Side-chain changes in an antibody against HypA

The target is the hydrogenase maturation factor HypA from Desulfatibacillum aliphaticivorans.

Target sequence: MHEMGIALQIAEIAKSAIPKTPADLKVKAVNLRVGKLTAIVPDSLRFCFEIVAKDTPLAEAELNIEEIPIVAVCKECYTETIITDADFSCEKCKSGKLDIISGRELTVSSIEVADPEEMKQAQKKSKKEK

Starting antibody Fv, with heavy (HC) and light (LC) chains each numbered sequentially: VH: EVQLVESGGGLVQPGRSLRLSCAASGFPISINDMNWVRQAPGKGLEWVSGIKGRRGYTSYADSVQGRFTISRDNGKNSLYLQMNSLRAEDTALYFCAKEDYSPTEVGGLDVWGQGTMVTVSS VL: QSELTQPRSVSGSPGQSVTISCTGSSSNSALLSDIHWYQQHPGKAPKLLISGNTDRPSGVPDRFSGSKSGNTASLTISGLQAEDEADYYCQSDYLLLDVKVFGTGTDVTVL

Predicted structure:
């Protein structure tokens, strides 16, 4: 349920970012940066977002998630290491004394909007194919 | 040992541009979160812009979005603020500040420069 | 516009305690991170006093303490001294937005 709470906050931010003119804009995409140290599961976040986006201008929006790697700097030898597993140690000297310099990101970076005419054409194509 | 020194302030006319510099020493600017904070005369602190981490993601206060650009030069260990389309309300003392970043703590702005004054007036 | 509201001024006599509140908007309280506190003497740069609601950086006297309850953080200065006369600011980050916000500022006067 951690992802549900985050999805709610993302939806509130995305809705507040919709330009008021022209009216009735729909959101096509919400762009996120998510650090791997957050332990957020992208598919779980997308599922939760789909639920909270129902009956809003976000209902058909995609979440575009840029996953940010965990990068650490060794306090003893200053080597940068990309942490890809549970082994939080310097790749050079094997010290566990690290400064984590990325991987905690959790940010809505932008939204992409579609105008009503784009939605009408998409709906028209869907009806014809059925 | 850790120091930040701002420069490039001055008197400019509205609509003109100015570039502020912040020279960092005692730490690598390339991996720290860096910020510009301003203070109009007799007023409070206002966050202006930030540049985050190794990837250099930028963010801006609404009041400067689209007019100001934060950047850094890792080779010169320096932070910059390009200020375009200046307005009277941009008149302030501009501080460069380093964010304290630790695996175990949410840090504040732990190192500040002394500021450089920008005056926007006819 | 600031989303963090502080009292405009507080005052106390030497040796007394003063408390400065920092209150987030109820509509945005879930979006704010931990609170940091800064001291600023006239003509000087701000100095970090408290980070992460409660942590004192090295060199900050232990008469400064921070706390947070709900969407209100507090800075307490116990044993008030003449050099504590300054402006004080709280600061937070909006989660998910990569923006920082400062409080409205509080002028502390030592009587």
């Amino acid at each position: 349920m951690h992802e549900m709470g985050i999805a709610l906050q993302i939806a509130e931010i995305a809705k507040s970012a919709i330009p008021k003119t022209p009216a009735d804009l729909k959101v096509k995409a919400v762009n996120l940066r998510v650090g791997k140290l957050t332990a957020i599961v992208p598919d779980s976040l997308r599922f939760c977002f789909e639920i909270v986006a129902k009956d809003t201008p976000l209902a058909e929006a995609e979440l575009n998630i840029e996953e940010i790697p965990i990068v650490a700097v060794c306090k003893e030898c200053y080597t940068e290491t990309i942490i890809t597993d549970a082994d939080f140690s310097c790749e050079k000297c094997k010290s566990g004394k690290l400064d984590i310099i990325s991987g905690r990101e959790l940010t809505v970076s932008s939204i992409e909007v579609a105008d009503p005419e784009e939605m009408k054409q998409a709906q028209k194509k869907s009806k014809k194919e059925k | 040992e850790v120091q930040l020194v701002e420069s490039g302030g001055g008197l400019v006319q509205p609509g003109r541009s100015l570039r502020l510099s912040c020279a960092a020493s005692g730490f690598p600017i390339s991996i720290n979160d860096m910020n510009w904070v301003r203070q109009a005369p007799g007023k409070g602190l206002e966050w202006v812009s930030g540049i985050k981490g190794r990837r250099g993601y930028t963010s801006y206060a609404d009041s400067v979005q689209g007019r100001f650009t934060i950047s850094r030069d890792n080779g010169k260990n320096s932070l910059y603020l390009q200020m375009n389309s200046l307005r009277a309300e941009d008149t302030a003392l501009y501080f460069c500040a380093k964010e304290d970043y630790s695996p175990t703590e949410v840090g504040g702005l732990d190192v500040w420069g002394q500021g450089t004054m920008v005056t926007v007036s006819s | 516009q600031s989303e963090l509201t502080q009292p405009r001024s507080v005052s106390g006599s030497p040796g007394q305690s003063v408390t400065i509140s920092c209150t987030g908007s109820s509509s945005n309280s879930a979006l704010l991170s931990d609170i940091h506190w800064y001291q600023q003497h006239p003509g000087k740069a701000p100095k970090l006093l408290i980070s992460g609601n409660t942590d004192r950086p090295s060199g900050v006297p232990d008469r400064f303490s921070g706390s947070k309850s709900g969407n209100t953080a507090s800075l307490t200065i116990s044993g008030l001294q003449a050099e504590d006369e300054a402006d004080y600011y709280c600061q937070s980050d909006y989660l998910l937005l990569d923006v920082k916000v400062f409080g409205t500022g509080t002028d502390v006067t030592v009587l």

All structures here are computer models, and all effects on binding are predicted from them rather than measured.

What happens with arginine in place of LC Asp98, in CDR-L3? The change is predicted to be harmful. The aspartate forms a salt bridge with target Arg33, and it touches and hydrogen-bonds to target Thr107. The variant cannot be placed reliably on HypA, plausibly because an attraction to Arg33 becomes a repulsion. The starting design remains the incumbent, the best so far.

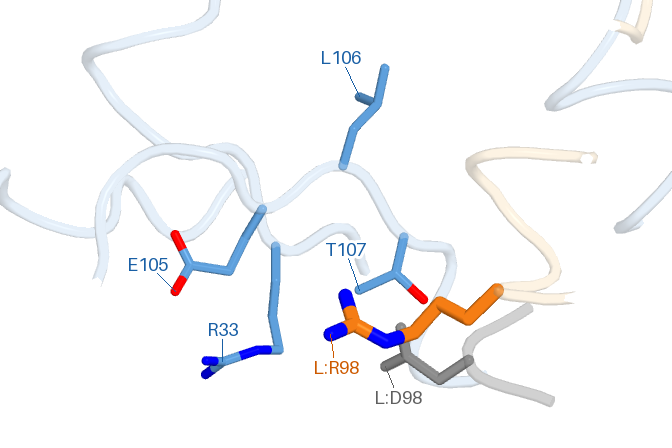
Arginine (orange) in place of LC Asp98 (gray), with target Arg33, Glu105, Leu106 and Thr107 in blue. Throughout, dashed lines are the polar contacts of just the one model drawn; the text follows the consensus of the predictions, so the two can differ.

What about isoleucine in place of LC Leu96, in the same loop? It comes out behind in the prediction. The leucine lies against target helix residues Gln9, Ile10 and Ile13 and strand residues Leu106 and Val108, pairing its backbone with that of Val108. No dependable structure emerges for the variant, but branching nearer the backbone may fit this site poorly.

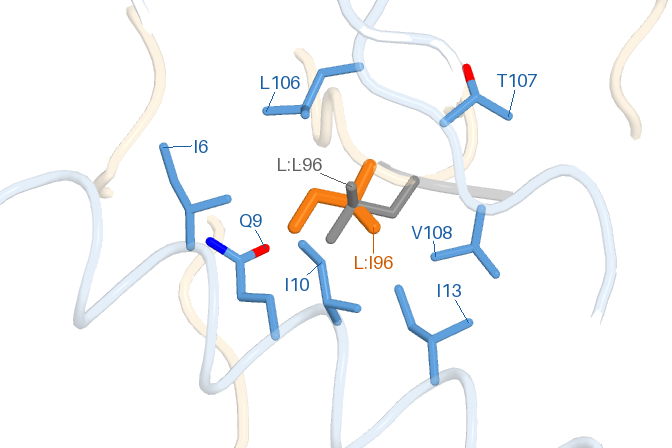
Isoleucine in place of LC Leu96, near target Gln9, Ile10, Ile13, Leu106 and Val108.

How does threonine in place of HC Tyr57 fare alongside glutamate in place of LC Asp98? The pair is computed to be unfavorable. Tyr57, in CDR-H2, rests against target Arg33 and hydrogen-bonds to target Glu66, so both changes alter partners of Arg33. Threonine has less reach, while glutamate carries the same charge farther out. The new contacts are uncertain, and neither change can be blamed alone.

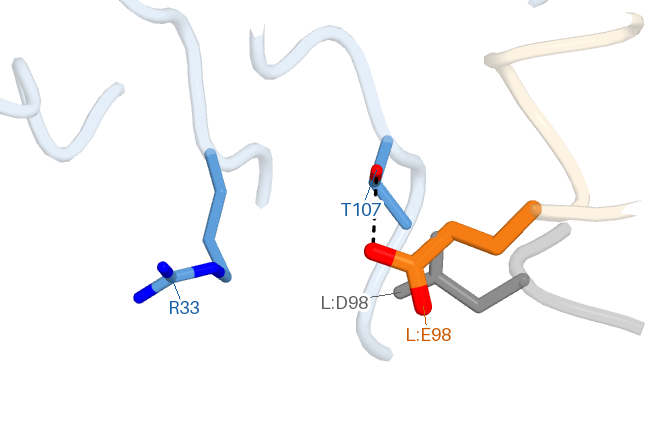
Glutamate in place of LC Asp98, with target Arg33 and Thr107.

What follows from leucine in place of HC Pro103 together with isoleucine in place of LC Leu96? This variant is predicted to impair binding. The proline, in CDR-H3, contacts target Ile100, and the model cannot settle where either replacement sits. Since isoleucine is unfavorable by itself, we learn little about HC position 103.

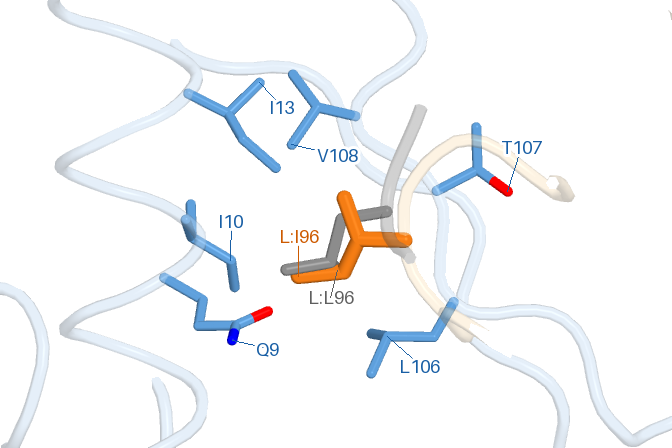
Isoleucine in place of LC Leu96, with target Gln9, Ile10, Ile13 and Leu106 to Val108.

And asparagine in place of HC Tyr57, by itself? It is predicted to be harmful, with no trustworthy bound arrangement. Asparagine can form hydrogen bonds, but probably cannot both cover target Arg33 and reach target Glu66 as tyrosine does.

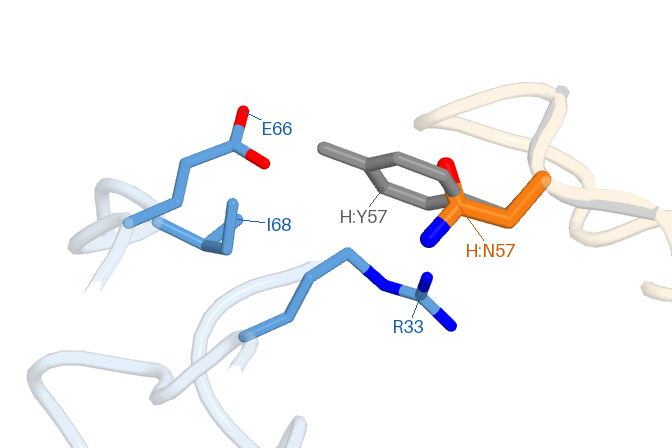
Asparagine in place of HC Tyr57, overlaid on the incumbent's pose with target Arg33, Glu66 and Ile68.

What does methionine in place of HC Tyr57 do? It too comes out behind in the prediction, and its contacts are unresolved. Methionine offers length but no ring or hydroxyl, which suggests that a flat face against target Arg33, a donor for target Glu66, or both matter here.

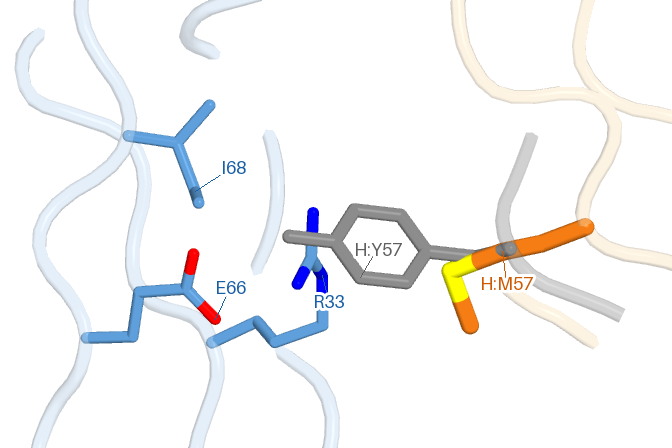
Methionine in place of HC Tyr57, near target Arg33, Glu66 and Ile68.

What if we combine alanine in place of HC Tyr57 with phenylalanine in place of LC Asp98? The combination is computed to be unfavorable. Although no convincing complex results, chemistry suggests that target Arg33 loses both its aromatic neighbor and its acidic partner. The two effects cannot be separated.

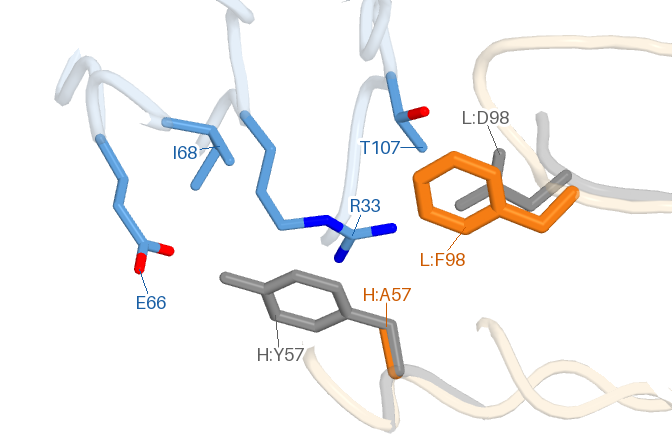
Alanine in place of HC Tyr57 and phenylalanine in place of LC Asp98, overlaid on the incumbent's pose with target Arg33, Glu66, Ile68 and Thr107.

What would you expect from proline in place of HC Thr104, in CDR-H3? It is predicted to be helpful, and this variant becomes the incumbent. Neither residue holds a steady contact with HypA, and a backbone hydrogen bond between HC Ser102 and target Arg104 disappears, so the contacts do not explain the gain. Proline restricts the backbone and might favor a useful loop shape.

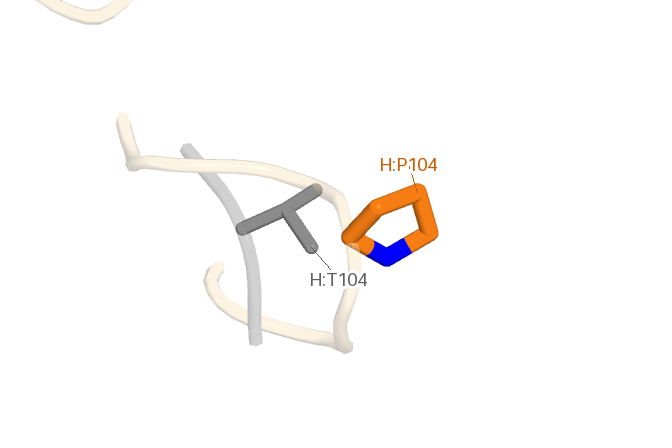
Proline in place of HC Thr104, with no target residue close enough to draw.

How about methionine in place of HC Arg54 with tryptophan in place of HC Tyr101? Together they are predicted to impair binding. In the incumbent, Arg54 of CDR-H2 forms a salt bridge with target Glu80 and leans on target Ile101, while Tyr101 of CDR-H3 lies against target Arg104. Lost charge or added bulk could be responsible, but the variant's placement is too uncertain to tell.

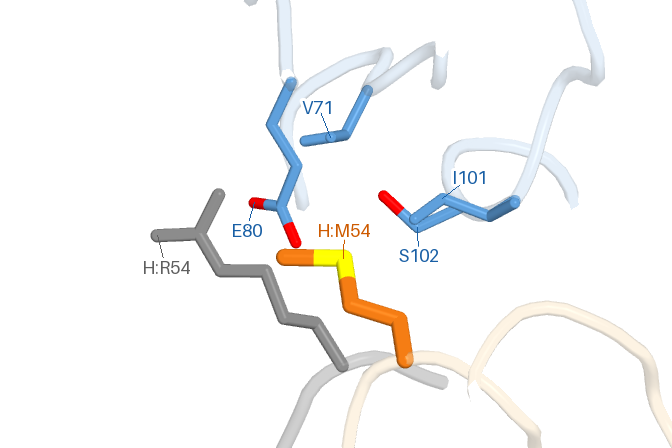
Methionine in place of HC Arg54, near target Val71, Glu80, Ile101 and Ser102.

What comes of leucine in place of HC Ser102 plus histidine in place of LC Leu96? This variant comes out far behind in the prediction, without a reliable structure. The serine only grazes target Lys75, Leu98 and Asp99. Leu96, by contrast, nestles among target Ile6, Gln9, Ile10, Ile13, Leu106 and Val108, with backbone bonds to the last two. Polar histidine in that largely hydrophobic site is a reasonable suspect, though it is not tested alone.

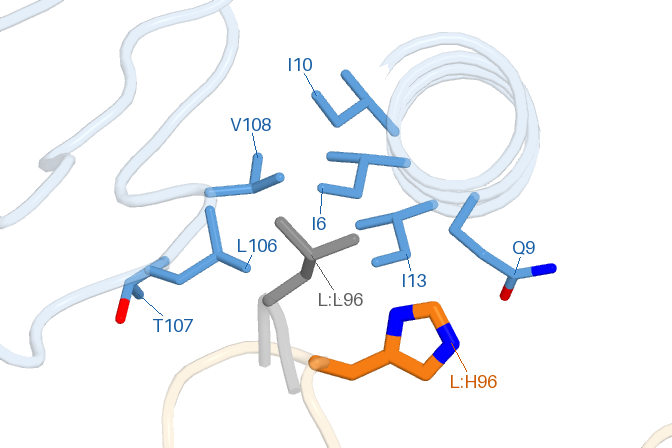
Histidine in place of LC Leu96, overlaid on the incumbent's pose with target Ile6, Gln9, Ile10, Ile13, Leu106 and Val108.

What does tyrosine in place of HC Arg54 do? It is predicted to improve binding greatly, and joins HC Pro104 in the incumbent. The salt bridge to target Glu80 goes, but the tyrosine keeps contact with target Ile101 and adds target Ile68, Val71 and Ser102. Covering this mostly nonpolar patch with a ring appears to be worth more than the charge pair.

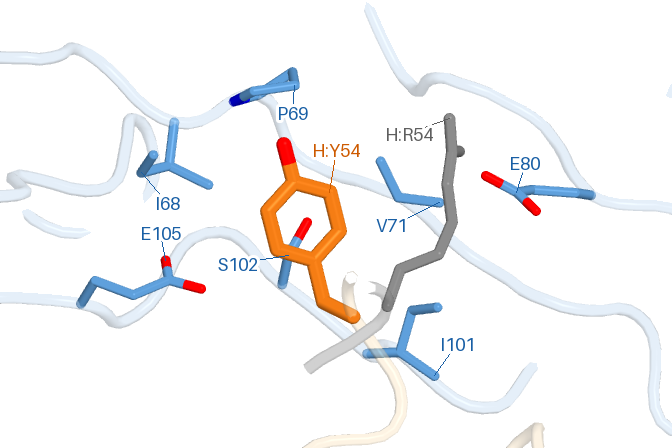
Tyrosine in place of HC Arg54, with target Ile68, Val71, Glu80, Ile101 and Ser102.

How does valine in place of LC Leu96 compare? It is computed to be strongly unfavorable. Valine still touches target Gln9, Ile13 and Leu106, adds Ile10 and keeps the backbone bond to Val108, but loses the one to Leu106. Also gone are the backbone hydrogen bond between LC Leu95 and target Thr107 and the contact of HC Tyr54 with target Ile101. Like isoleucine, valine branches near the backbone, which may disturb the loop's pairing with the target strand.

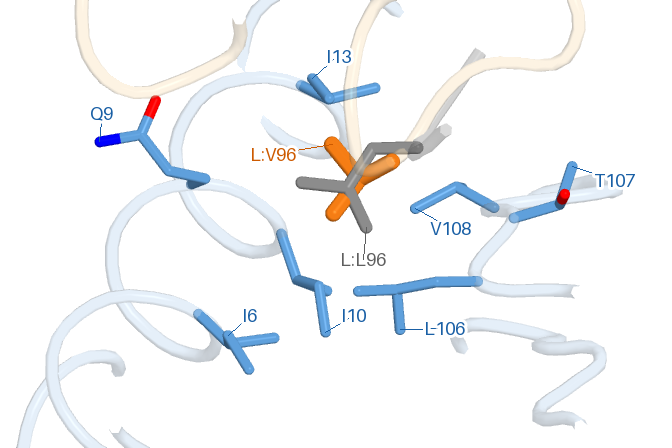
Valine in place of LC Leu96, near target Gln9, Ile10, Ile13 and Leu106 to Val108.

And glutamine in place of LC Leu96? It is predicted to be very harmful, and the model finds no clear way to seat the variant. A polar amide is probably a poor substitute for leucine's hydrocarbon against target Ile13 and Leu106.

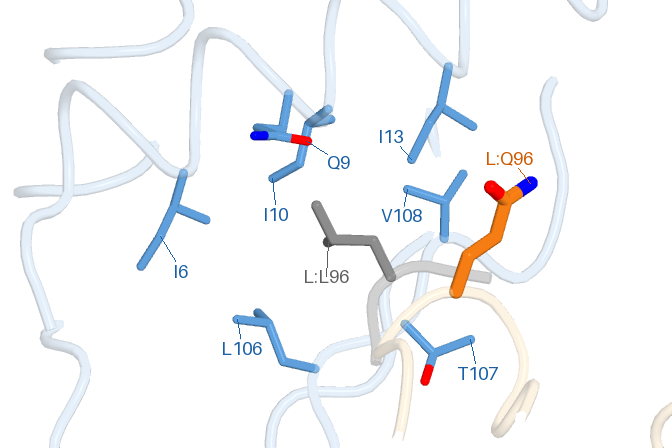
Glutamine in place of LC Leu96, overlaid on the incumbent's pose with target Gln9, Ile13, Leu106 and Val108.

What happens with asparagine in place of HC Asp100, in CDR-H3? It is predicted to be harmless but no real help, so the aspartate stays. Asp100 forms a salt bridge with target Lys75 while sitting near the like charge of target Asp99, whereas asparagine makes no lasting contact. Target Asp99 also gains a hydrogen bond with HC Ser102 and loses those with HC Asn32 and Tyr101. The gains and losses may simply cancel.

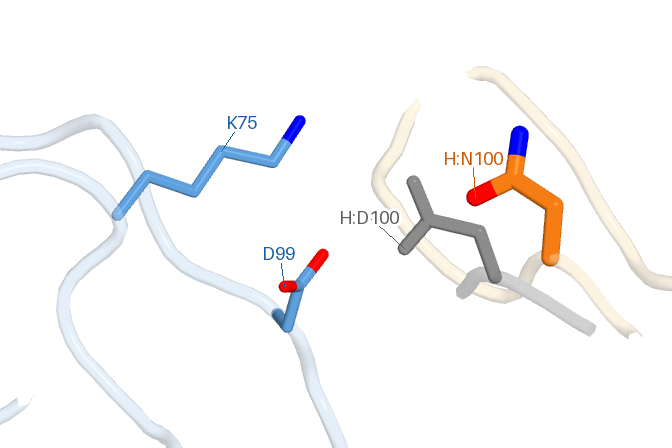
Asparagine in place of HC Asp100, with target Lys75 and Asp99.

What about leucine in place of HC Tyr101 together with glycine in place of HC Pro103? The pair comes out ahead in the prediction and is carried forward. Leucine keeps the backbone pairing with target Ile100 and lies against target Asp99 and Ile101. The tyrosine's packing against target Arg104 and the proline's against Ile100 are gone, but Arg104 now makes backbone hydrogen bonds with HC Leu101, Gly103, Pro104 and Glu105, and HC Pro104 reaches target Leu37.

The loop seems to settle around Arg104, at a price: target Asp99 loses its hydrogen bonds with HC residues 32 and 101, target Val71 its contact with HC Tyr54, and target Lys75 its salt bridge with HC Asp100. Neither change can take the credit alone.

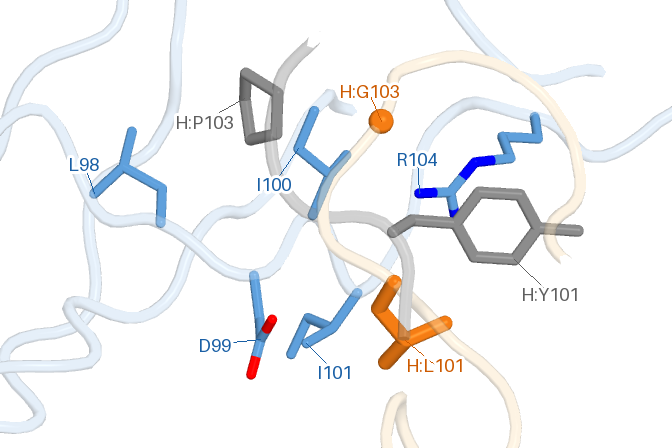
Leucine in place of HC Tyr101 and glycine in place of HC Pro103, with target Leu98 to Ile101 and Arg104.

This incumbent is the best design overall. It carries HC Tyr54, Leu101, Gly103 and Pro104, has a confidently modelled interface, and comes out far ahead of the start in the prediction.

Its sequence: VH: EVQLVESGGGLVQPGRSLRLSCAASGFPISINDMNWVRQAPGKGLEWVSGIKGYRGYTSYADSVQGRFTISRDNGKNSLYLQMNSLRAEDTALYFCAKEDLSGPEVGGLDVWGQGTMVTVSS VL: QSELTQPRSVSGSPGQSVTISCTGSSSNSALLSDIHWYQQHPGKAPKLLISGNTDRPSGVPDRFSGSKSGNTASLTISGLQAEDEADYYCQSDYLLLDVKVFGTGTDVTVL

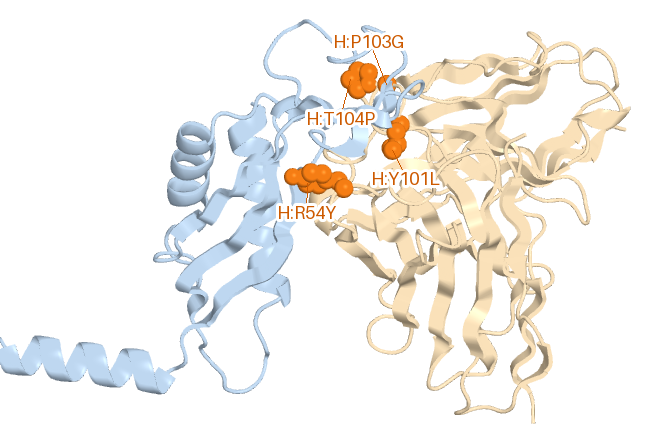
The whole final complex, with HypA pale blue, the antibody pale orange and the side chains that differ from the start as orange spheres.

So what does HypA want from a binder? The predictions favor leucine at LC 96, tucked against the target's helix and paired by its backbone with target Leu106 and Val108. They favor tyrosine at HC 54, over target Ile68 and Ile101, and at HC 57, against target Arg33. In CDR-H3 they favor proline at 104 and the combination of leucine at 101 with glycine at 103, in a loop that offers its backbone to target Arg104. Aspartate is preferred to arginine at LC 98, although its salt bridge is not among the final design's contacts.

The predictions argue against polar side chains at LC 96, against those that branch near the backbone there, against removing the ring at HC 57, and against placing a positive charge opposite target Arg33.